# Substitutions in a minibinder against a Campylobacterales thioredoxin family protein

The target is a thioredoxin family protein from Campylobacterales, and the sequence used here may represent a single domain of it. The site spans several strands, the loops around them and an adjacent helix. A 66-residue minibinder covers it with two helices and an extended C-terminal tail.

Target sequence: MKRLSVLLFLLMFVVACSQNEEKKNNSQETNAIIKMSNIDKIYSNYKEAFLAAQKNNKPVFILFSTKYCRWCKKLKETTLKDKEVIKYLNNDFIVLLLDKNYSSYPLRYNVTAVPTVYITNKDEKVFTSIIGYHKNPHDYIKWFNYVKTELSH

Starting binder: QHHETEAERYRRLPRLILKIIQTFQLVVKQNLKAGNLQVIRAQGAFLLEQAESDDPDDDVEHEVLQ

Predicted complex (target, then binder):
């Protein structure tokens, strides 16, 4: 009955068992792989992100990507580095980064294209989904404002 | 400062419309079974606004997964 902790361990070890013996992933390199610059806290575990959302009474910004997705990389390196986007994400959201293929998450998200953003409340109810790389940061900020207005009532 | 010519706009517009249609089809595909109809409606309205804006920064790109 306690196979679930093995599943979490396997997620960690799958990276280690990949083709190359890339440098052992000390905390610094692991953070560089999943980090988006200037975002204070990025969750990579679905259940942990929603526990934090409950604890802090915050909505969740979920970014689905894959390892070799060029538009996901461009999103992380350009639009999500916009100063106003970062300010919203650091102050008002729990930020969750998931790999579509390797992360554990509910199948109802049904991700068929990447990058895909879902914005949910702390109880997993979806406010919106933003599909694809959007160059204009206001394509995200308008939804951040919408979510904040909805939650302030 | 480079301003977009009429020939460049004429060429870009059909591709923008096709990308918007494809993106909306993905919104429906990813949200219909979950019952997120409000999301489909809101994203449809947003994407229509992008089609009308004629702003090249409104372009959208994605990778469809198999």
């Amino acid at each position: 009955m306690k196979r679930l902790s093995v599943l979490l361990f396997l997620l960690m070890f799958v990276v280690a068992c990949s083709q190359n013996e890339e440098k052992k992933n000390n905390s610094q390199e692991t953070n560089a792989i999943i980090k988006m610059s200037n975002i204070d806290k990025i969750y990579s575990n679905y259940k942990e992100a929603f526990l934090a959302a409950q604890k802090n009474n915050k909505p969740v910004f979920i970014l689905f990507s894959t390892k070799y997705c060029r538009w996901c990389k461009k999103l992380k390196e350009t639009t999500l580095k916009d100063k106003e986007v970062i300010k919203y994400l650091n102050n008002d959201f729990i930020v969750l980064l998931l790999d579509k293929n390797y992360s554990s998450y509910p199948l109802r998200y049904n991700v068929t294209a990447v990058p895909t953003v879902y914005i949910t409340n702390k109880d997993e109810k979806v406010f919106t989904s933003i599909i694809g790389y959007h160059k204009n940061p206001h394509d995200y900020i308008k939804w951040f404002n919408y979510v904040k207005t909805e939650l302030s009532h | 400062q480079h301003h977009e010519t009429e020939a460049e706009r004429y060429r870009r517009l059909p591709r923008l419309i096709l990308k918007i249609i494809q993106t909306f089809q993905l919104v429906v595909k990813q949200n219909l079974k979950a019952g997120n109809l409000q999301v489909i409606r809101a994203q449809g309205a947003f994407l229509l606004e992008q089609a009308e804006s004629d702003d090249p920064d409104d372009d959208v790109e994605h990778e469809v997964l198999q």

In the starting model, binder helix 1 lies against target N110 to A113 and I131. Helix 2 crosses target T128 and S129 and meets the helix bearing D139, K142 and W143. The tail runs past target K135, H134 and Y133 toward W71 and V114.

All structures and binding changes here are computational predictions, with no measurement to confirm them. Each step modifies the best design so far, called the reference, and is compared with it.

## 1. A34E and E63W

For the A34E/E63W variant, predicted binding to the target deteriorates. In the reference, A34 on binder helix 1 only grazes target R108. Binder E63, in the tail, rests against target C69 and W71, hydrogen-bonds to the R70 backbone and pairs its own backbone with that of V114. The variant cannot be placed reliably on the target. E63 has more to lose, but this step cannot separate the substitutions, and neither is kept.

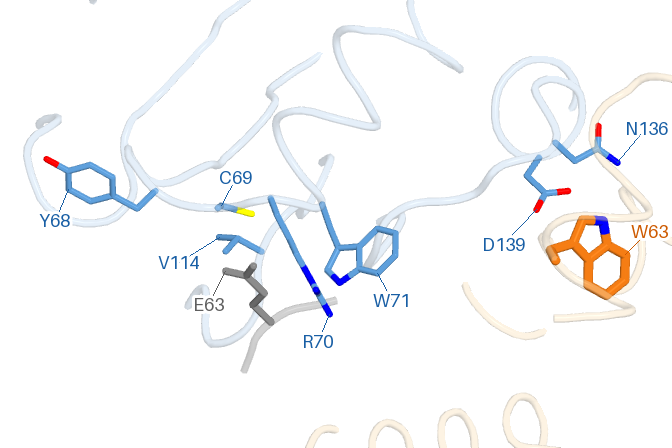
E63W overlaid on the earlier pose near target C69, R70 and W71, with the old side chain gray, the new one orange and target residues blue. Here and below, any dashes link polar atoms that lie close in one sampled model; a bond that most other predictions lack is treated as absent in the text.

## 2. E63F

Entry note: the E63F variant is predicted to bind the target less tightly than the reference. No dependable pose emerges, so the explanation is an inference. Glutamate can accept a hydrogen bond from the backbone of target R70, whereas phenylalanine cannot, and an aromatic ring near target W71 apparently does not compensate. E63 stays.

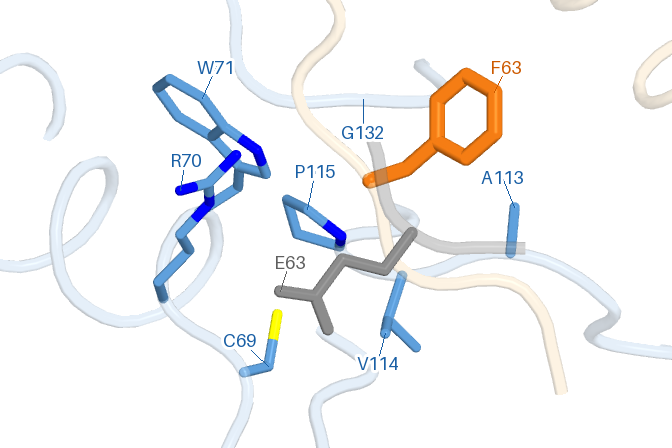
E63F overlaid on the earlier pose beside target C69, R70, W71 and V114.

## 3. L65Q

Annotation for L65Q: predicted to reduce affinity. Near the end of the binder's tail, L65 nestles against target K100, T112 and V114 and pairs backbones with T112. Glutamine could in principle keep that pairing, but its polar amide is probably a poor replacement for leucine against the nonpolar parts of these residues. The variant's placement is uncertain, and L65 is retained.

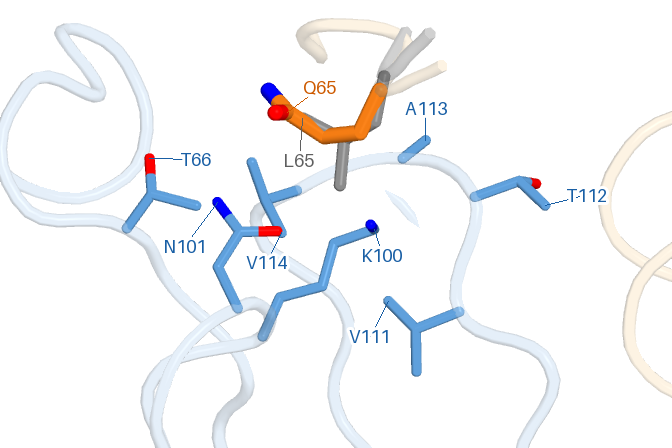
L65Q with target K100, T112 and V114.

## 4. F46R

F46R is worth a look, because it impairs predicted binding. F46 on binder helix 2 lies across target D139, K142 and W143. Arginine might pair with D139, but it also brings positive charge toward K142 and removes a broad hydrophobic ring. These costs plausibly dominate, although there is no reliable pose to check. The reference stands.

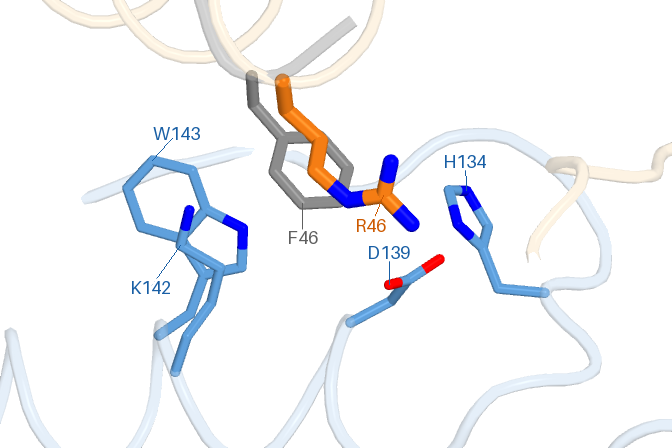
F46R overlaid on the earlier pose with target D139, K142 and W143.

## 5. A42I

Introduce A42I and the result is a decline in predicted binding. Binder A42, a turn before F46, sets its methyl group against target W143. Isoleucine is bulkier and branches right beside the backbone, a shape that may fit badly where the helices meet. The modelled complex is too uncertain to show this directly. Alanine stays.

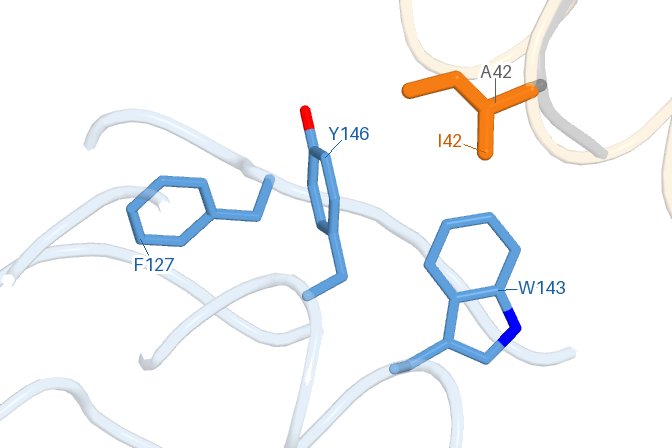
A42I overlaid on the earlier pose near target F127, W143 and Y146.

## 6. E61D

For the E61D variant, binding is expected to deteriorate. In the binder's tail, E61 lies against target W71 and Y133 and shares a backbone hydrogen bond with Y133. Aspartate keeps the charge but is a methylene shorter, which suggests that reach along these aromatic rings matters. The variant has no well-defined placement and is set aside.

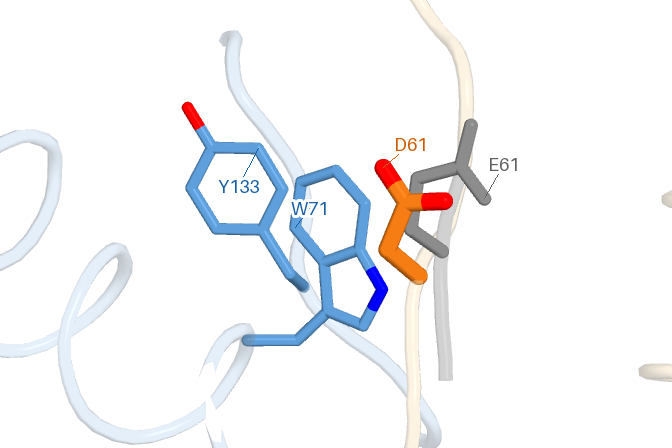
E61D overlaid on the earlier pose with target W71 and Y133.

## 7. E63V

Entry note: the E63V variant is computed to bind less tightly than the reference. Valine is much smaller than phenylalanine, so excess bulk is unlikely to be the whole problem at this binder position. Both lack an acceptor for the backbone of target R70, a plausible shared cause. The pose is again unresolved, and E63 remains.

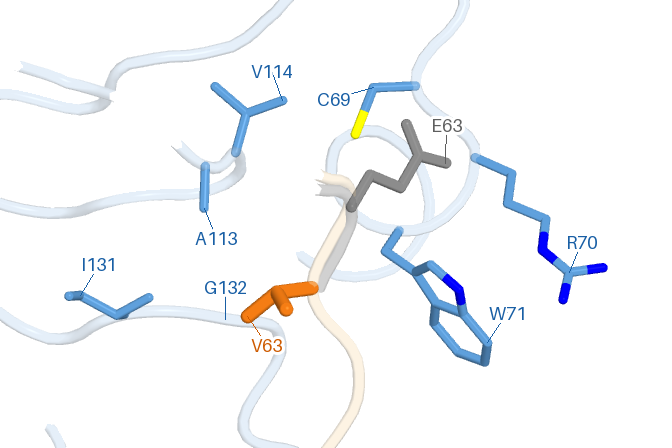
E63V beside target C69, R70, W71 and V114.

## 8. Q43T and E63I

Annotation for Q43T with E63I: predicted to reduce affinity. Q43 on binder helix 2 hydrogen-bonds to target T128 and the S129 backbone while touching W143. Threonine may be too short to span these partners, and isoleucine cannot reproduce the side-chain bond from binder E63 to target R70. Either or both could be responsible, and no trustworthy pose is available. Both are dropped.

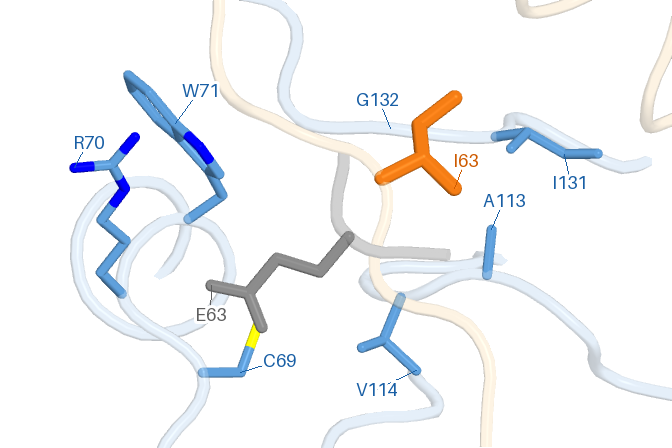
E63I overlaid on the earlier pose near target C69, R70 and W71.

## 9. D59E

D59E is worth a look, because it greatly improves predicted binding. In the binder's tail, D59 only brushes target Y133, H134 and K135. E59 settles against K135 and forms a backbone-to-backbone hydrogen bond with it, while the bond from binder N31 to target S129 disappears.

The charge is unchanged, so the extra methylene probably helps the tail sit where its backbone can pair with the target loop. The D59E variant becomes the reference.

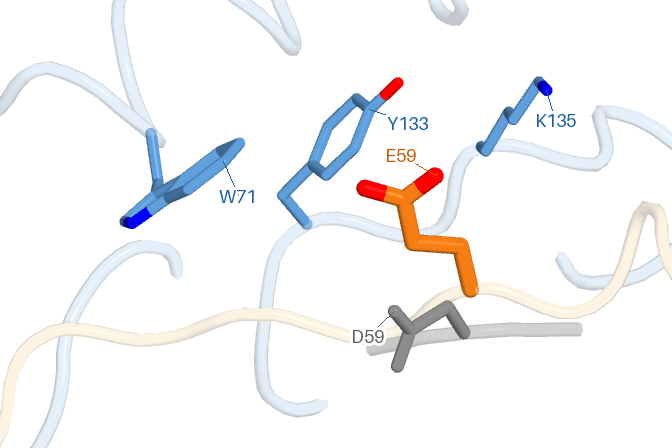
D59E with target W71, Y133 and K135.

## 10. D57M

Introduce D57M and predicted binding declines steeply. In the current reference, binder D57 sits in the tail at the fringe of target K135 and N136, and methionine finds no lasting contact there. Elsewhere, binder Q30 loses its packing with target I131. Other shifts look favorable: binder N31 regains target S129, binder H62 meets target A113, and binder D58 is no longer close to the like-charged target D139.

These contacts do not explain so large a loss, though removing a negative charge near K135 may contribute. D57 stays.

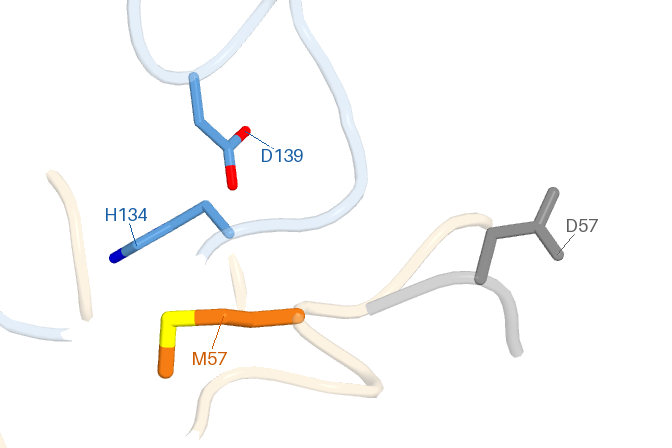
D57M with target H134 and D139, the old binder overlaid on the new pose.

## 11. D55L

For the D55L variant, predicted binding deteriorates sharply. Binder D55, in the loop after helix 2, has only a glancing contact with target N136, and the variant yields no convincing complex. Direct contacts cannot account for the drop. Aspartate may help shape the start of the tail, and it is retained.

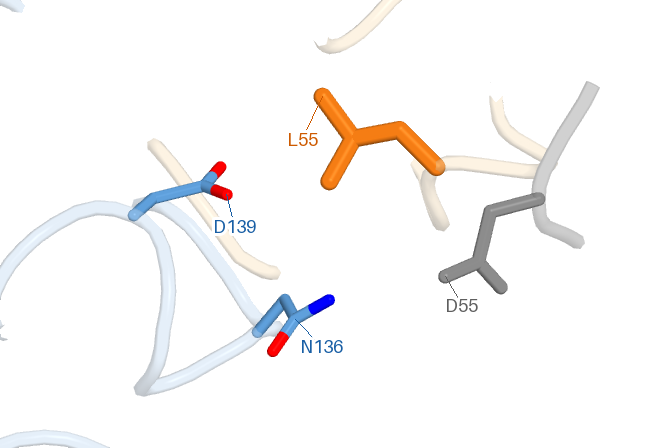
D55L overlaid on the earlier pose near target N136 and D139.

## 12. Q43V

Entry note: the Q43V variant is predicted to bind far less tightly than the reference. Here binder Q43 changes alone. Its amide bonds to target T128 and the S129 backbone, and it lies against S129 and W143. Valine, like threonine earlier, is short, branched and lacks the amide, so lost reach and hydrogen bonding are likely causes. The variant's position is unresolved, and Q43 stays.

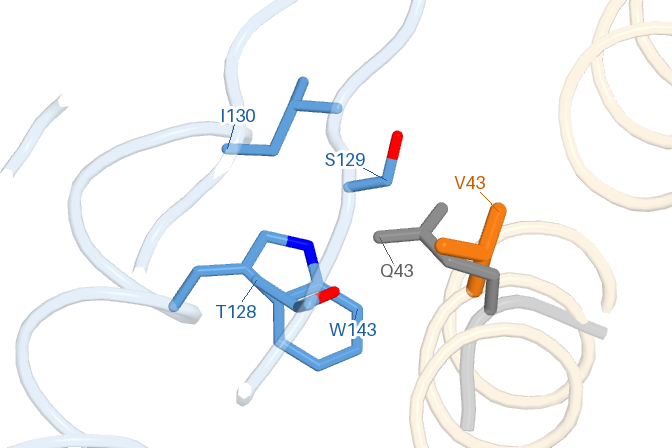
Q43V overlaid on the earlier pose with target T128, S129 and W143.

## 13. E63A

Annotation for E63A: strongly affinity-reducing in the prediction. In this reference, binder E63 still touches target C69 and bonds to the backbones of R70 and V114. Alanine is unlikely to crowd anything, yet it too gives no reliable pose. Large, branched and small replacements have all fared worse, which points to a need for glutamate's polar end. The reference is unchanged.

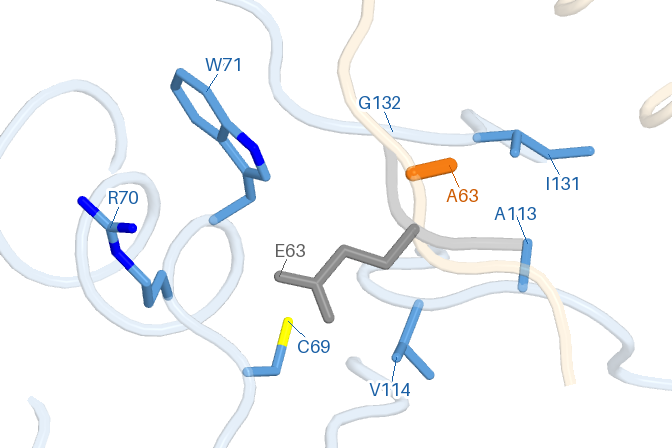
E63A beside target C69, R70 and V114.

## 14. Q30F and A42L

The pair Q30F and A42L is worth a look, because it severely impairs predicted binding. Q30 on binder helix 1 hydrogen-bonds to the backbones of target T112 and A113 and the side chains of T112 and T116, while fitting against V111 and I131. A phenyl ring can make none of those bonds. Leucine at binder position 42 also adds bulk beside target W143. With the complex poorly defined and neither substitution tested alone, the loss cannot be apportioned. Neither is kept.

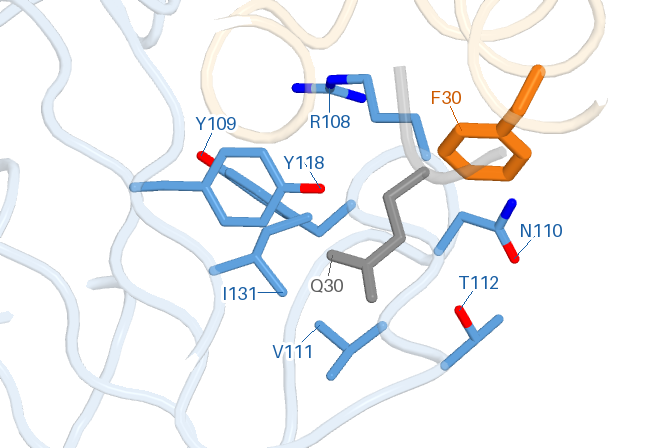
Q30F overlaid on the earlier pose among target V111, T112, Y118 and I131.

## 15. V60I

Introduce V60I and what follows is an improvement in predicted binding. Both side chains at this position in the binder's tail rest on target H134, and isoleucine's extra carbon may cover the ring more fully. Binder Q30 also trades a hydrogen bond with target T116 for one with Y118, so the gain may not be entirely local. V60I joins D59E in the reference.

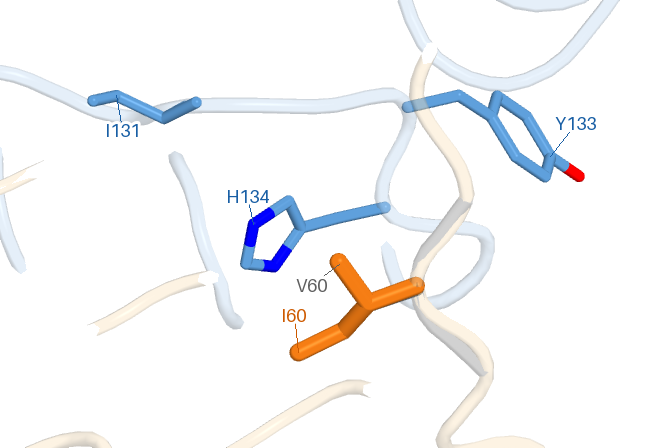
V60I with target I131, Y133 and H134.

## 16. Y10E and Q50K

For the Y10E/Q50K variant, predicted binding improves. On binder helix 2, Q50 hydrogen-bonds to target D139, whereas K50 lies against that aspartate and forms a salt bridge with it. Position 10 on binder helix 1 has no persistent target contact before or after. The new charge pair is a plausible explanation, but no variant isolates it from Y10E. Both substitutions enter the reference.

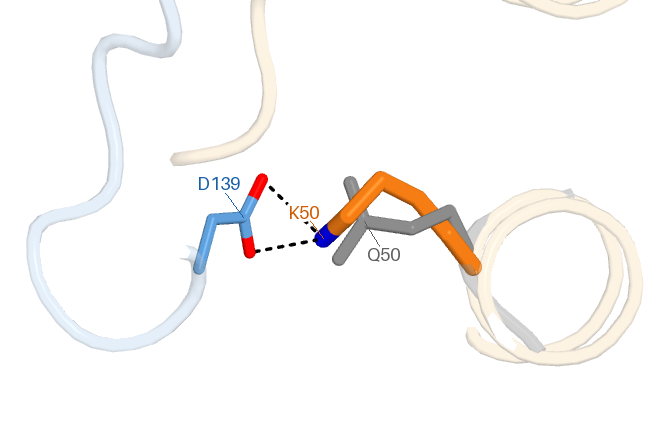
Q50K with target D139, the old binder overlaid on the new pose.

## 17. L18P and E52K

Entry note: the L18P/E52K variant is predicted to bind about as tightly as the reference. Position 18 on binder helix 1 has no stable target contact in either form, and E52 on helix 2 gives up only a marginal one with target S5. Binder D57 gains a salt bridge to target K135, while binder N31 and E49 lose their links to target S129 and K142, respectively.

Proline usually disrupts helices, so this neutral result is no assurance about folding. The pair is not carried forward.

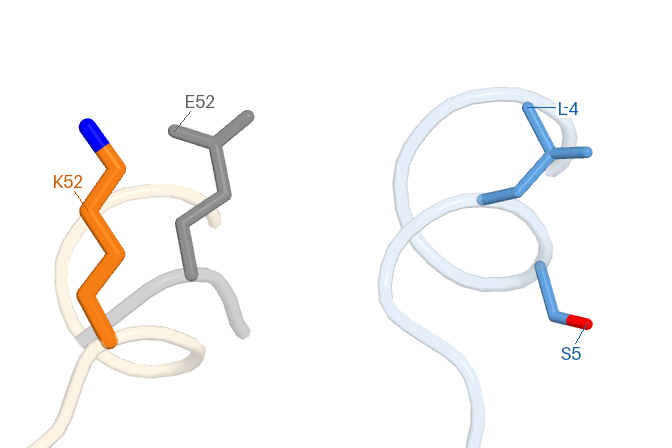
E52K near target L4 and S5.

## 18. N31L and F46A

Annotation for N31L with F46A: predicted to reduce affinity greatly. Leucine cannot make the hydrogen bond from binder N31 to target S129, and alanine removes the binder ring that covers target D139, K142 and W143. No credible pose results. The N31 bond comes and goes among well-ranked designs, which makes F46A the likelier cause, although this step does not isolate it. Both are discarded.

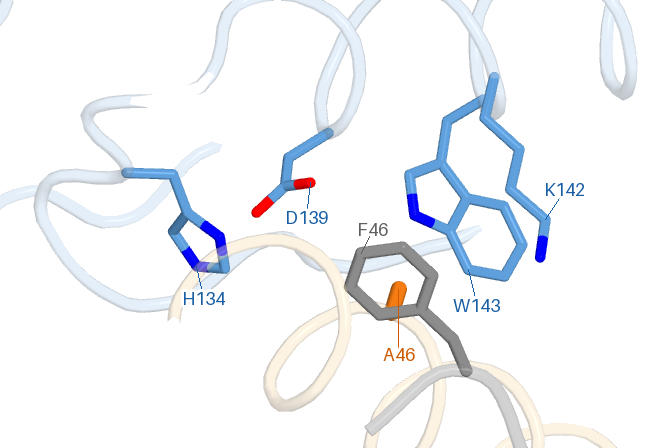
F46A overlaid on the earlier pose with target D139, K142 and W143.

## 19. A42N

A42N is worth a look, because it leaves predicted binding about where it is. Binder N42 keeps alanine's contact with target W143 and adds a hydrogen bond to Y146. The position therefore has room for more than a methyl group, and isoleucine's difficulty may lie in its shape. The new bond perhaps only repays the cost of taking an amide out of water. The reference keeps A42.

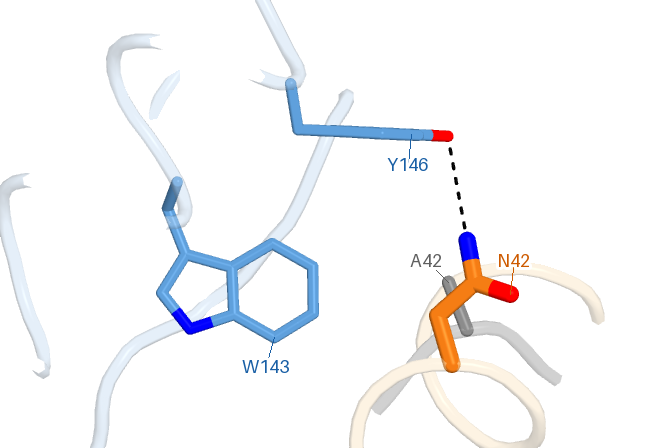
A42N with target W143 and Y146.

## The best design and what the target favors

The best design in the series is the variant from step 16, carrying Y10E, Q50K, D59E and V60I. It ranks far above the start in predicted binding, and its interface is modelled with confidence.

Final binder: QHHETEAERERRLPRLILKIIQTFQLVVKQNLKAGNLQVIRAQGAFLLEKAESDDPDDEIEHEVLQ

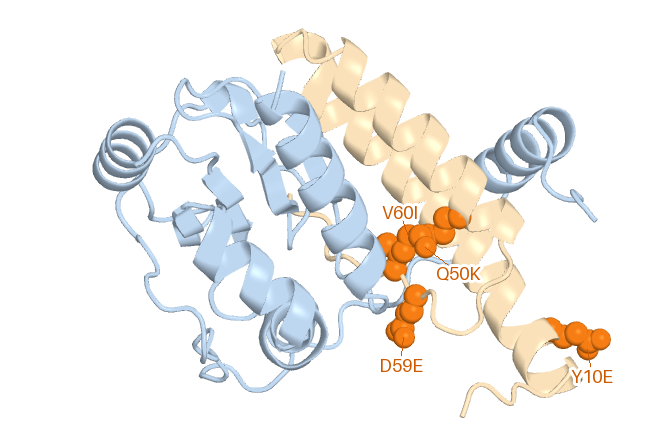
The whole final complex, with the target pale blue, the binder pale orange and the side chains that differ from the start as orange spheres.

Along the binder's tail, the predictions favor an extended chain whose backbone pairs with the target's loops: binder E59, E61, E63 and L65 with target K135, Y133, V114 and T112, respectively. Side chains still matter here. Glutamate is preferred to aspartate at 59 and 61, isoleucine to valine at 60, and leucine to glutamine at 65. E63 outranks every replacement tried, although only its backbone bond persists in the final model. D55 and D57 are also worth keeping despite their sparse contacts.

On the binder's helices, the favored designs have glutamine at 30 and 43, where an amide can reach the target's backbone, with the cleaner evidence at 43. Facing the target helix, they have alanine or asparagine at 42 and phenylalanine at 46. Lysine at 50 complements target D139, though its support comes from a paired substitution.

The predictions argue against hydrophobic replacements for the tail's acidic residues at 55, 57 and 63, short branched residues at 43, isoleucine at 42 and loss of the ring at 46. They favor keeping the polar contacts intact and lengthening side chains modestly where the tail meets target H134 and K135.